The target is a DNA-binding transcriptional regulator of the MarR family from *Bauldia litoralis*, and the binder is a minibinder of 89 residues.

Target sequence: MQRRNASLHLLLHTAHLVEEALRDDFAAIGIQPRQARVLDTLERLGSVTQAEMARAHSVTAASMSTMIDRLADAGLVERRQHPQRRRDHIVSLTARGRDLLGAVDQVWQRCDERIESLIGKRQAKEYFATTRALRDGLGGEAPHRRAAKTAG
Starting binder sequence: DTSIVKNLIKFMRKLLKKLKKGPDTKAQLKDLQSRMRIAMGAFKYAMKRDDVSPEEKEELRKLMKEVQEEAKKVAEEYKKKFKKEKGEE

In silico complex, binder last:
Amino acid sequence: MQRRNASLHLLLHTAHLVEEALRDDFAAIGIQPRQARVLDTLERLGSVTQAEMARAHSVTAASMSTMIDRLADAGLVERRQHPQRRRDHIVSLTARGRDLLGAVDQVWQRCDERIESLIGKRQAKEYFATTRALRDGLGGEAPHRRAAKTAG
Amino acid sequence: DTSIVKNLIKFMRKLLKKLKKGPDTKAQLKDLQSRMRIAMGAFKYAMKRDDVSPEEKEELRKLMKEVQEEAKKVAEEYKKKFKKEKGEE
């Protein structure tokens, strides 16, 4: 007999297991999965403020600031003060950060291939589509849309 | 950085061990291929870095050569085994 929250626990546990499985792959290229997601966002958008990045990744400003510090120390990103908002910074990829993106893409591709091998290609496609629909319904639109409807 | 080279060496040595054992299934062969792509990308990235010493780069080159040679053997051995059947109907 399953309790009411069994499906949510499956979703959260699966996400944890996937990220754990990716940790060794990303370690081989010198970053963590969360850092890889930040690099992917910068590739799509070119440059992004730290405030926008924190919102897009659903983390605190302090947590994002720490992560950006580490990425900058590794030479993967650079930042400059926002011209109008002195407490904010604009972040962009360096050449080194851009050089790493090919390896990052291979890690993500391997993740998808592993999922396909476990549940089959058709079921994996349906899973990814359904998961995307759920993300969008929860308001997790990709940052590149810049749904910067500031008038709202 | 020393930690990125250490982790890459560990990843490549694990891959080399798996390549020498050889895949038993097509799924295992695909897994080895994906690991190879990651290792190659990480290797190219490490070779571009100024903070990876010449000694570390040489170690990575030797290990990558071993991995590539073993991967070539695996690819030849299993090429015909996993070749798709064509011409049904």
């Amino acid at each position: 007999m399953q309790r009411r929250n069994a499906s949510l626990h499956l979703l959260l546990h699966t996400a944890h297991l996937v990220e754990e499985a990716l940790r060794d792959d990303f370690a081989a290229i010198g970053i963590q999965p969360r850092q890889a997601r930040v690099l992917d966002t910068l590739e799509r958008l070119g440059s992004v403020t730290q405030a926008e990045m924190a919102r897009a990744h659903s983390v605190t400003a302090a947590s994002m600031s720490t992560m950006i510090d580490r990425l900058a120390d590794a030479g993967l990103v650079e930042r400059r003060q926002h011209p109008q908002r002195r407490r904010d910074h604009i972040v962009s990829l360096t050449a080194r950060g851009r050089d790493l993106l090919g390896a990052v893409d291979q890690v993500w591709q391997r993740c998808d291939e592993r999922i396909e091998s476990l549940i089959g290609k058709r079921q994996a496609k349906e899973y990814f589509a359904t998961t995307r629909a759920l993300r969008d319904g929860l308001g997790g639109e990709a940052p590149h849309r810049r749904a910067a409807k500031t008038a709202g | 950085d020393t930690s990125i080279v250490k982790n890459l060496i560990k990843f490549m040595r694990k891959l080399l061990k798996k390549l020498k054992k050889g895949p038993d299934t097509k799924a295992q062969l695909k897994d080895l291929q994906s690991r190879m792509r990651i290792a190659m990308g990480a290797f190219k990235y490490a070779m571009k870095r100024d903070d990876v010493s010449p000694e570390e780069k040489e170690e990575l080159r030797k290990l990558m050569k071993e991995v590539q040679e073993e991967a070539k053997k695996v690819a030849e051995e299993y090429k015909k085994k996993f070749k798709k059947e064509k011409g049904e109907e």

Every structure and every effect on binding described here is computed; none has been measured.

The binder reaches the target mainly with its helices 1 and 2. On helix 1, I4 lies against the target's I29 and G30, N7 against A27, and F11 against D25 and A28. Helix 2 carries more of the contact. At one end, D31 forms a salt bridge with the target's R110, S34 hydrogen-bonds to the same arginine, and R35 sits close to it despite the like charge. R37 pairs with E113 and hydrogen-bonds to Q106, while I38 nestles among D25, Q106, V107 and R110. Further along, A42 meets I29, Y45 lies over R96, D99 and L100, and K48 pairs with D99. R49 is near R96, another pair of like charges, and D51, in the loop after helix 2, forms a salt bridge with R96. The site is thus a patchwork of acidic and basic residues with small or greasy ones between them.

Trial 1 makes the substitution I4M on helix 1. The isoleucine touches the target's I29 and G30. The substitution is predicted to improve binding, and M4 enters the current lead. The methionine keeps both contacts and adds A28. Its side chain is longer and more flexible than isoleucine's, which probably lets it cover more of this small, nonpolar patch.

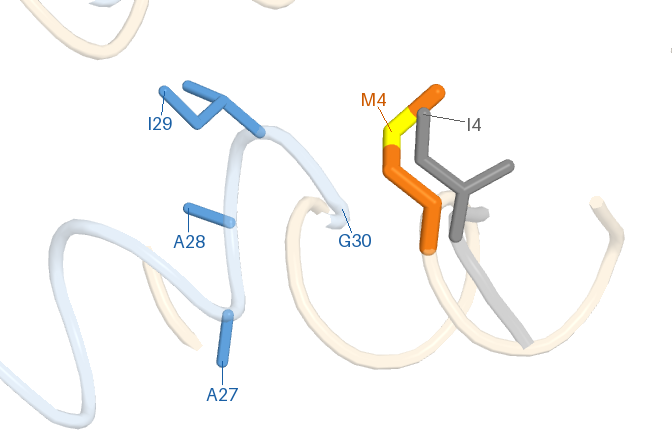
I4M beside the target's A27, A28, I29 and G30, with the old side chain in gray, the new one in orange and the target's residues in blue. Only one of the repeated predictions is pictured each time, with dashes for its possible hydrogen bonds; the description keeps to bonds found in a majority of the models.

Trial 2 tests R35M on helix 2. R35 rests against the target's R110, so two positive charges sit near each other. Binding is predicted to stay about the same, and the current lead keeps its arginine. M35 still touches R110 without the like charge, but the surroundings shift: S34 exchanges its hydrogen bond to R110 for one to E113, I38 loses contact with D25, and Y45 loses contact with D99. Relief from repulsion may be offset by these small losses.

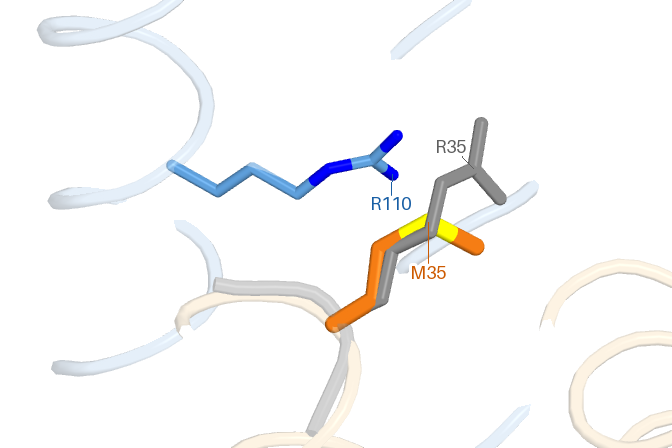
R35M beside the target's R110.

Trial 3 makes the substitution D31N, also on helix 2. The aspartate forms a salt bridge with the target's R110. The change is predicted to impair binding, so D31 stays. Asparagine is nearly the same size and still hydrogen-bonds to R110, through its side chain and its backbone alike. What it lacks is the negative charge, and that is the likely reason for the loss next to an arginine.

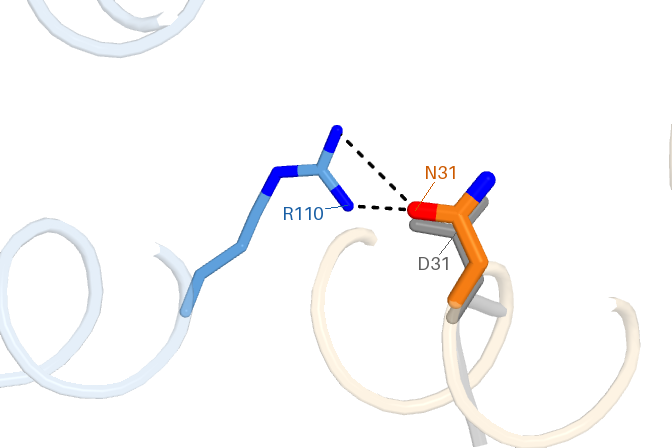
D31N beside the target's R110.

Trial 4 turns to the loop after helix 2 with D51S. Here the aspartate forms a salt bridge with the target's R96. The substitution is predicted to diminish binding by a large margin, and the current lead is unchanged. S51 is shorter and uncharged, and it makes no lasting contact with the target. Losing the only acidic partner that the binder offers R96 probably accounts for much of the drop.

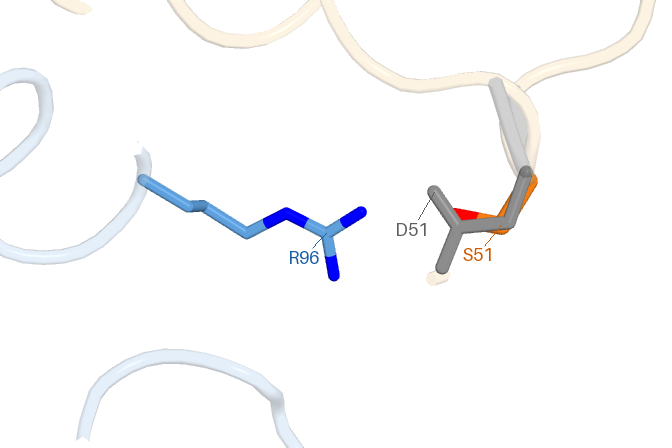
D51S beside the target's R96.

Trial 5 returns to helix 1 with F11Y. The phenylalanine lies against the target's D25 and A28. This substitution is predicted to boost binding, and Y11 joins M4 in the current lead. The tyrosine keeps its predecessor's contacts, reaches D24 as well, and hydrogen-bonds to D25. A ring that also carries a hydroxyl group seems to suit a spot where a small alanine lies beside acidic residues.

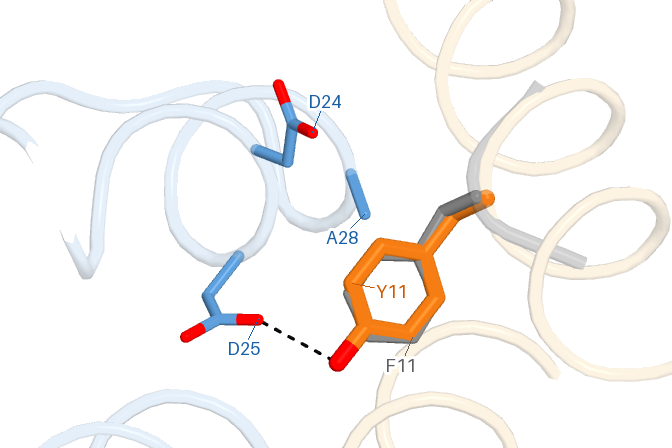
F11Y beside the target's D24, D25 and A28.

Trial 6 changes the same position again, with Y11R. The tyrosine touches D24, D25 and A28 and hydrogen-bonds to D25; the arginine would bring a positive charge to the two aspartates. Binding is predicted to fall sharply, so Y11 remains. R11 does form a salt bridge with D25, hydrogen-bonds to the backbone of D24 and still touches A28. However, the binder's K14 loses its own salt bridge with D24. The new contacts look reasonable on their own and do not fully explain so large a drop, though the loss of the aromatic ring may contribute.

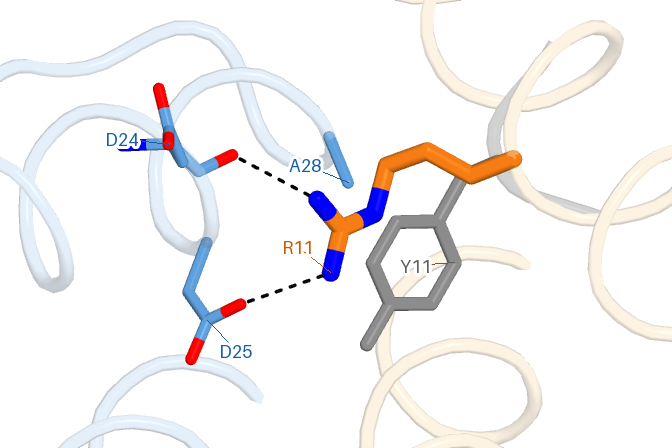
Y11R beside the target's D24, D25 and A28.

Trial 7 makes two substitutions on helix 2 together, G41A and R49Y. G41 only just reaches the target's A103, and R49 sits near R96, positive beside positive. The pair is predicted to improve binding, and both changes enter the current lead. A41 now rests against A103. Y49 lies against R96 and D99, hydrogen-bonds to D99, and makes a hydrogen bond to R96 through its backbone. Nearby, Y45 gains a hydrogen bond to R96. Removing a like charge beside R96 probably helps, but the two changes were never tested apart, so the gain cannot be divided between them.

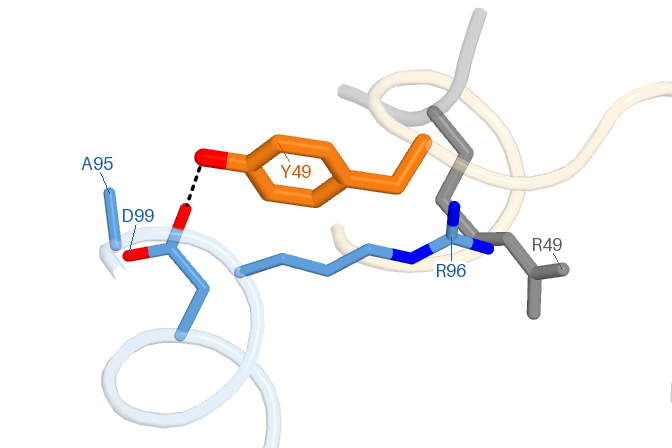
R49Y, from the paired substitution, beside the target's A95, R96 and D99.

Trial 8 replaces the neighboring tyrosine, Y45L. Y45 hydrogen-bonds to the target's R96 and lies against R96, D99 and L100. Predicted binding is essentially unchanged, and the current lead keeps its tyrosine. L45 still touches D99 and L100 but gives up R96, and Y49 loses its packing against D99. Leucine is nonpolar and fits well beside L100, which may make up for the lost polar contact.

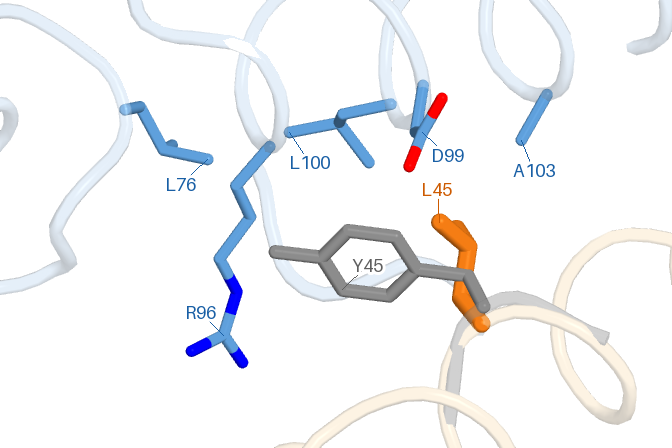
Y45L beside the target's L76, R96, D99, L100 and A103.

Trial 9 combines R35M with R61E. R35 again lies against the target's R110, while R61, on helix 3, has no steady contact with the target. The double substitution is predicted to leave binding about where it was, and neither change is kept. M35 still rests against R110, S34 once more trades its hydrogen bond to R110 for one to E113, and E61 touches nothing on the target. A charge reversal this far from the contacts would be expected to matter little.

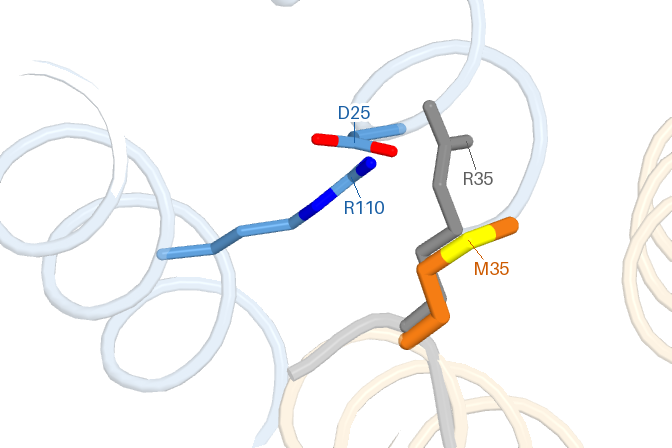
R35M, from the paired substitution, beside the target's D25 and R110.

Trial 10 pairs Y45L with D50Q. Y45 has the contacts with R96, D99 and L100 already described, and D50, in the loop, comes only marginally near R96. No real change in binding is predicted, and the current lead stands. L45 keeps D99 and L100 but not R96, Q50 is as marginal as the aspartate was, and S34 loses its hydrogen bond to R110. D50 has little contact to lose, which fits the flat result.

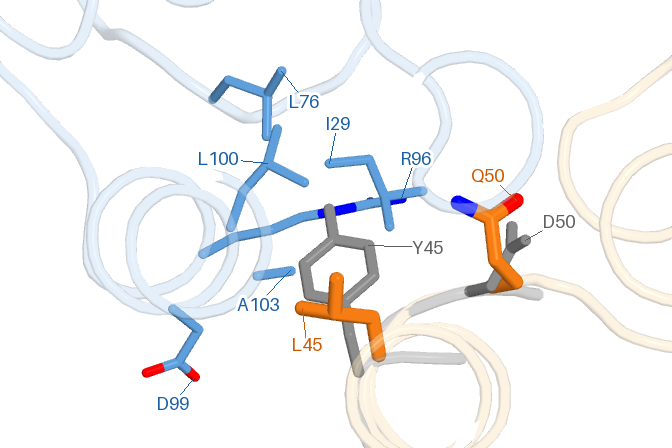
Y45L and D50Q, with the target's I29, L76, R96, D99, L100 and A103.

Trial 11 tests R35M alone on the current lead, which now carries Y11, A41 and Y49. The arginine's contact is still R110. Predicted binding again holds level, and R35 stays. M35 touches R110, while S34 loses its hydrogen bond to that residue. As before, removing the like charge appears to be balanced by a lost polar contact next door.

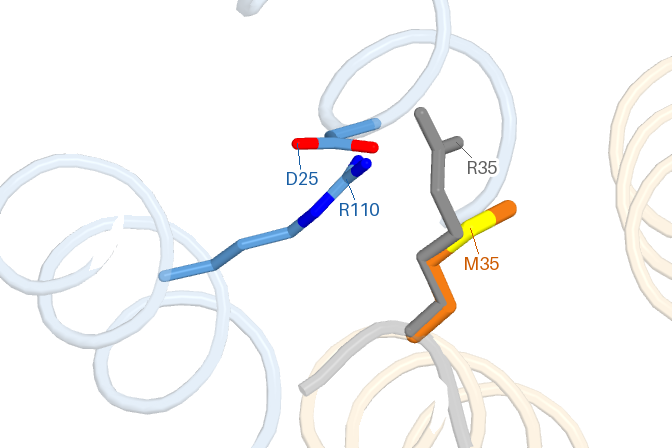
R35M beside the target's D25 and R110.

Trial 12 makes the substitution K48L on helix 2. The lysine forms a salt bridge with the target's D99. The prediction shows no meaningful difference, and the current lead keeps K48. L48 lies against D99 without any charge pairing. Y49 also hydrogen-bonds to D99, so the salt bridge may be partly redundant here.

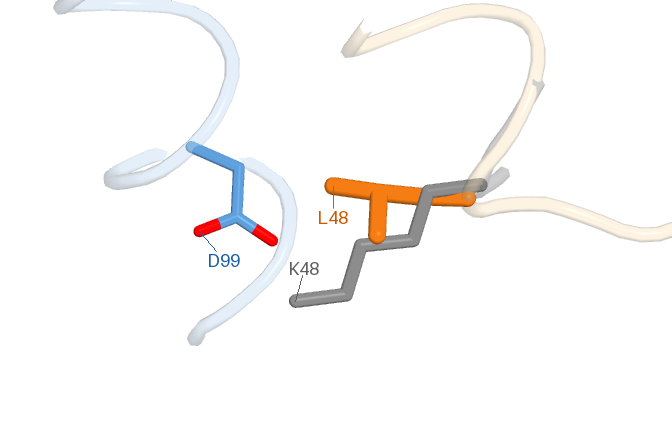
K48L beside the target's D99.

Trial 13 goes to helix 3 with K83G. The lysine has no steady contact with the target. Binding is predicted to be much the same, and the substitution is not adopted. G83 makes no contact either, so the interface offers no reason to expect a shift.

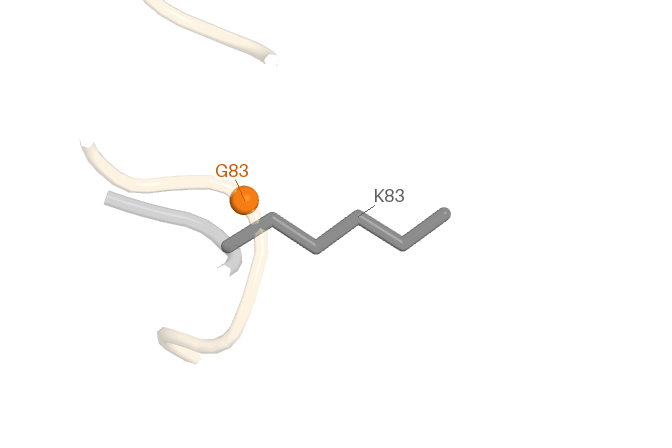
K83G, with no target residue close enough to be drawn.

Trial 14 makes the substitution K14R on helix 1. K14 forms a salt bridge with the target's D24. Predicted binding does not move appreciably, and the lysine stays. R14 forms the same salt bridge, as one would expect when one positive side chain replaces another.

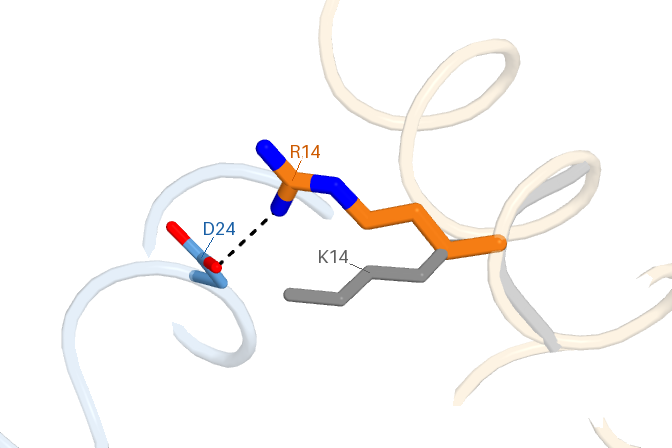
K14R beside the target's D24.

Trial 15 makes the substitution S34H on helix 2. The serine hydrogen-bonds to the target's R110 and lies against it. Binding is predicted to come out about even, and S34 is retained. The larger H34 reaches Q109, R110 and E113, and K30 now touches E113. In exchange, R37 loses both its hydrogen bond to Q106 and its salt bridge with E113. The wider contact probably pays for itself only by disturbing a good neighbor.

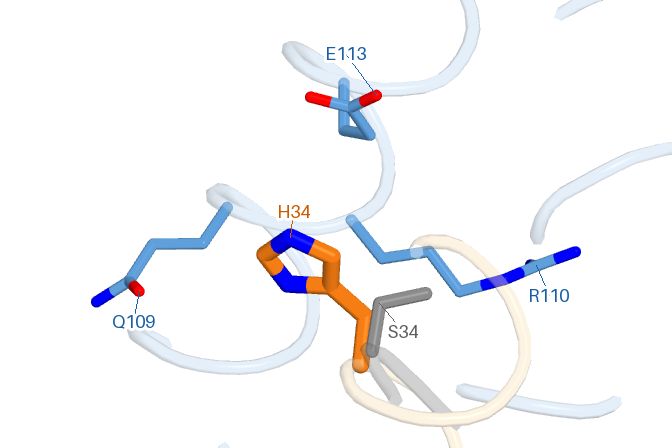
S34H beside the target's Q109, R110 and E113.

The best design overall is therefore the lead set in trial 7, which carries I4M, F11Y, G41A and R49Y. It is predicted to bind far better than the starting design.

Final binder sequence: DTSMVKNLIKYMRKLLKKLKKGPDTKAQLKDLQSRMRIAMAAFKYAMKYDDVSPEEKEELRKLMKEVQEEAKKVAEEYKKKFKKEKGEE

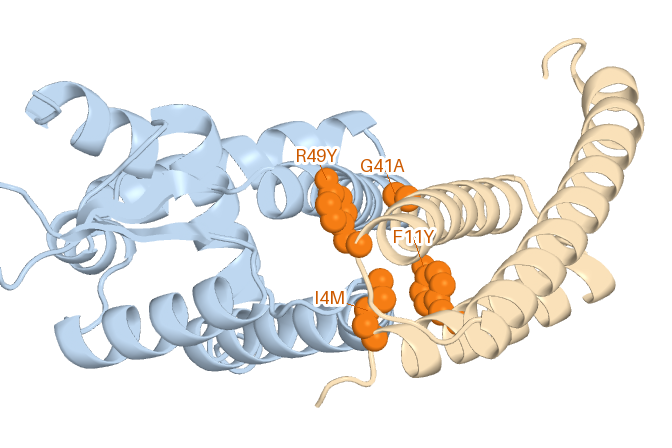
The whole final complex, with the target in pale blue, the binder in pale orange and the side chains that differ from the start as orange spheres.

What this target wants, as far as the predictions show, is charge matched to charge, with side chains of the right size in between. The clearest demands are for acids facing its arginines: position 51 needs its aspartate for R96, and position 31 favors a full negative charge over a neutral look-alike for R110. Position 11 favors an aromatic ring, best with a hydroxyl group, beside D24, D25 and A28; arginine there is strongly disfavored even though it finds an acidic partner. Position 4 favors a long, flexible, nonpolar side chain against A28, I29 and G30. Alanine at 41 and tyrosine at 49 are favored as a pair, with their separate shares unknown.

Other positions are more tolerant. Position 14 accepts either lysine or arginine opposite D24, and positions 35, 45, 48 and 34 each accept the replacements tried without a clear gain or loss. Changes on helix 3, away from the target, offer little. The predictions advise against removing an acid that pairs with an arginine, and against judging a new salt bridge without checking what its neighbors lose.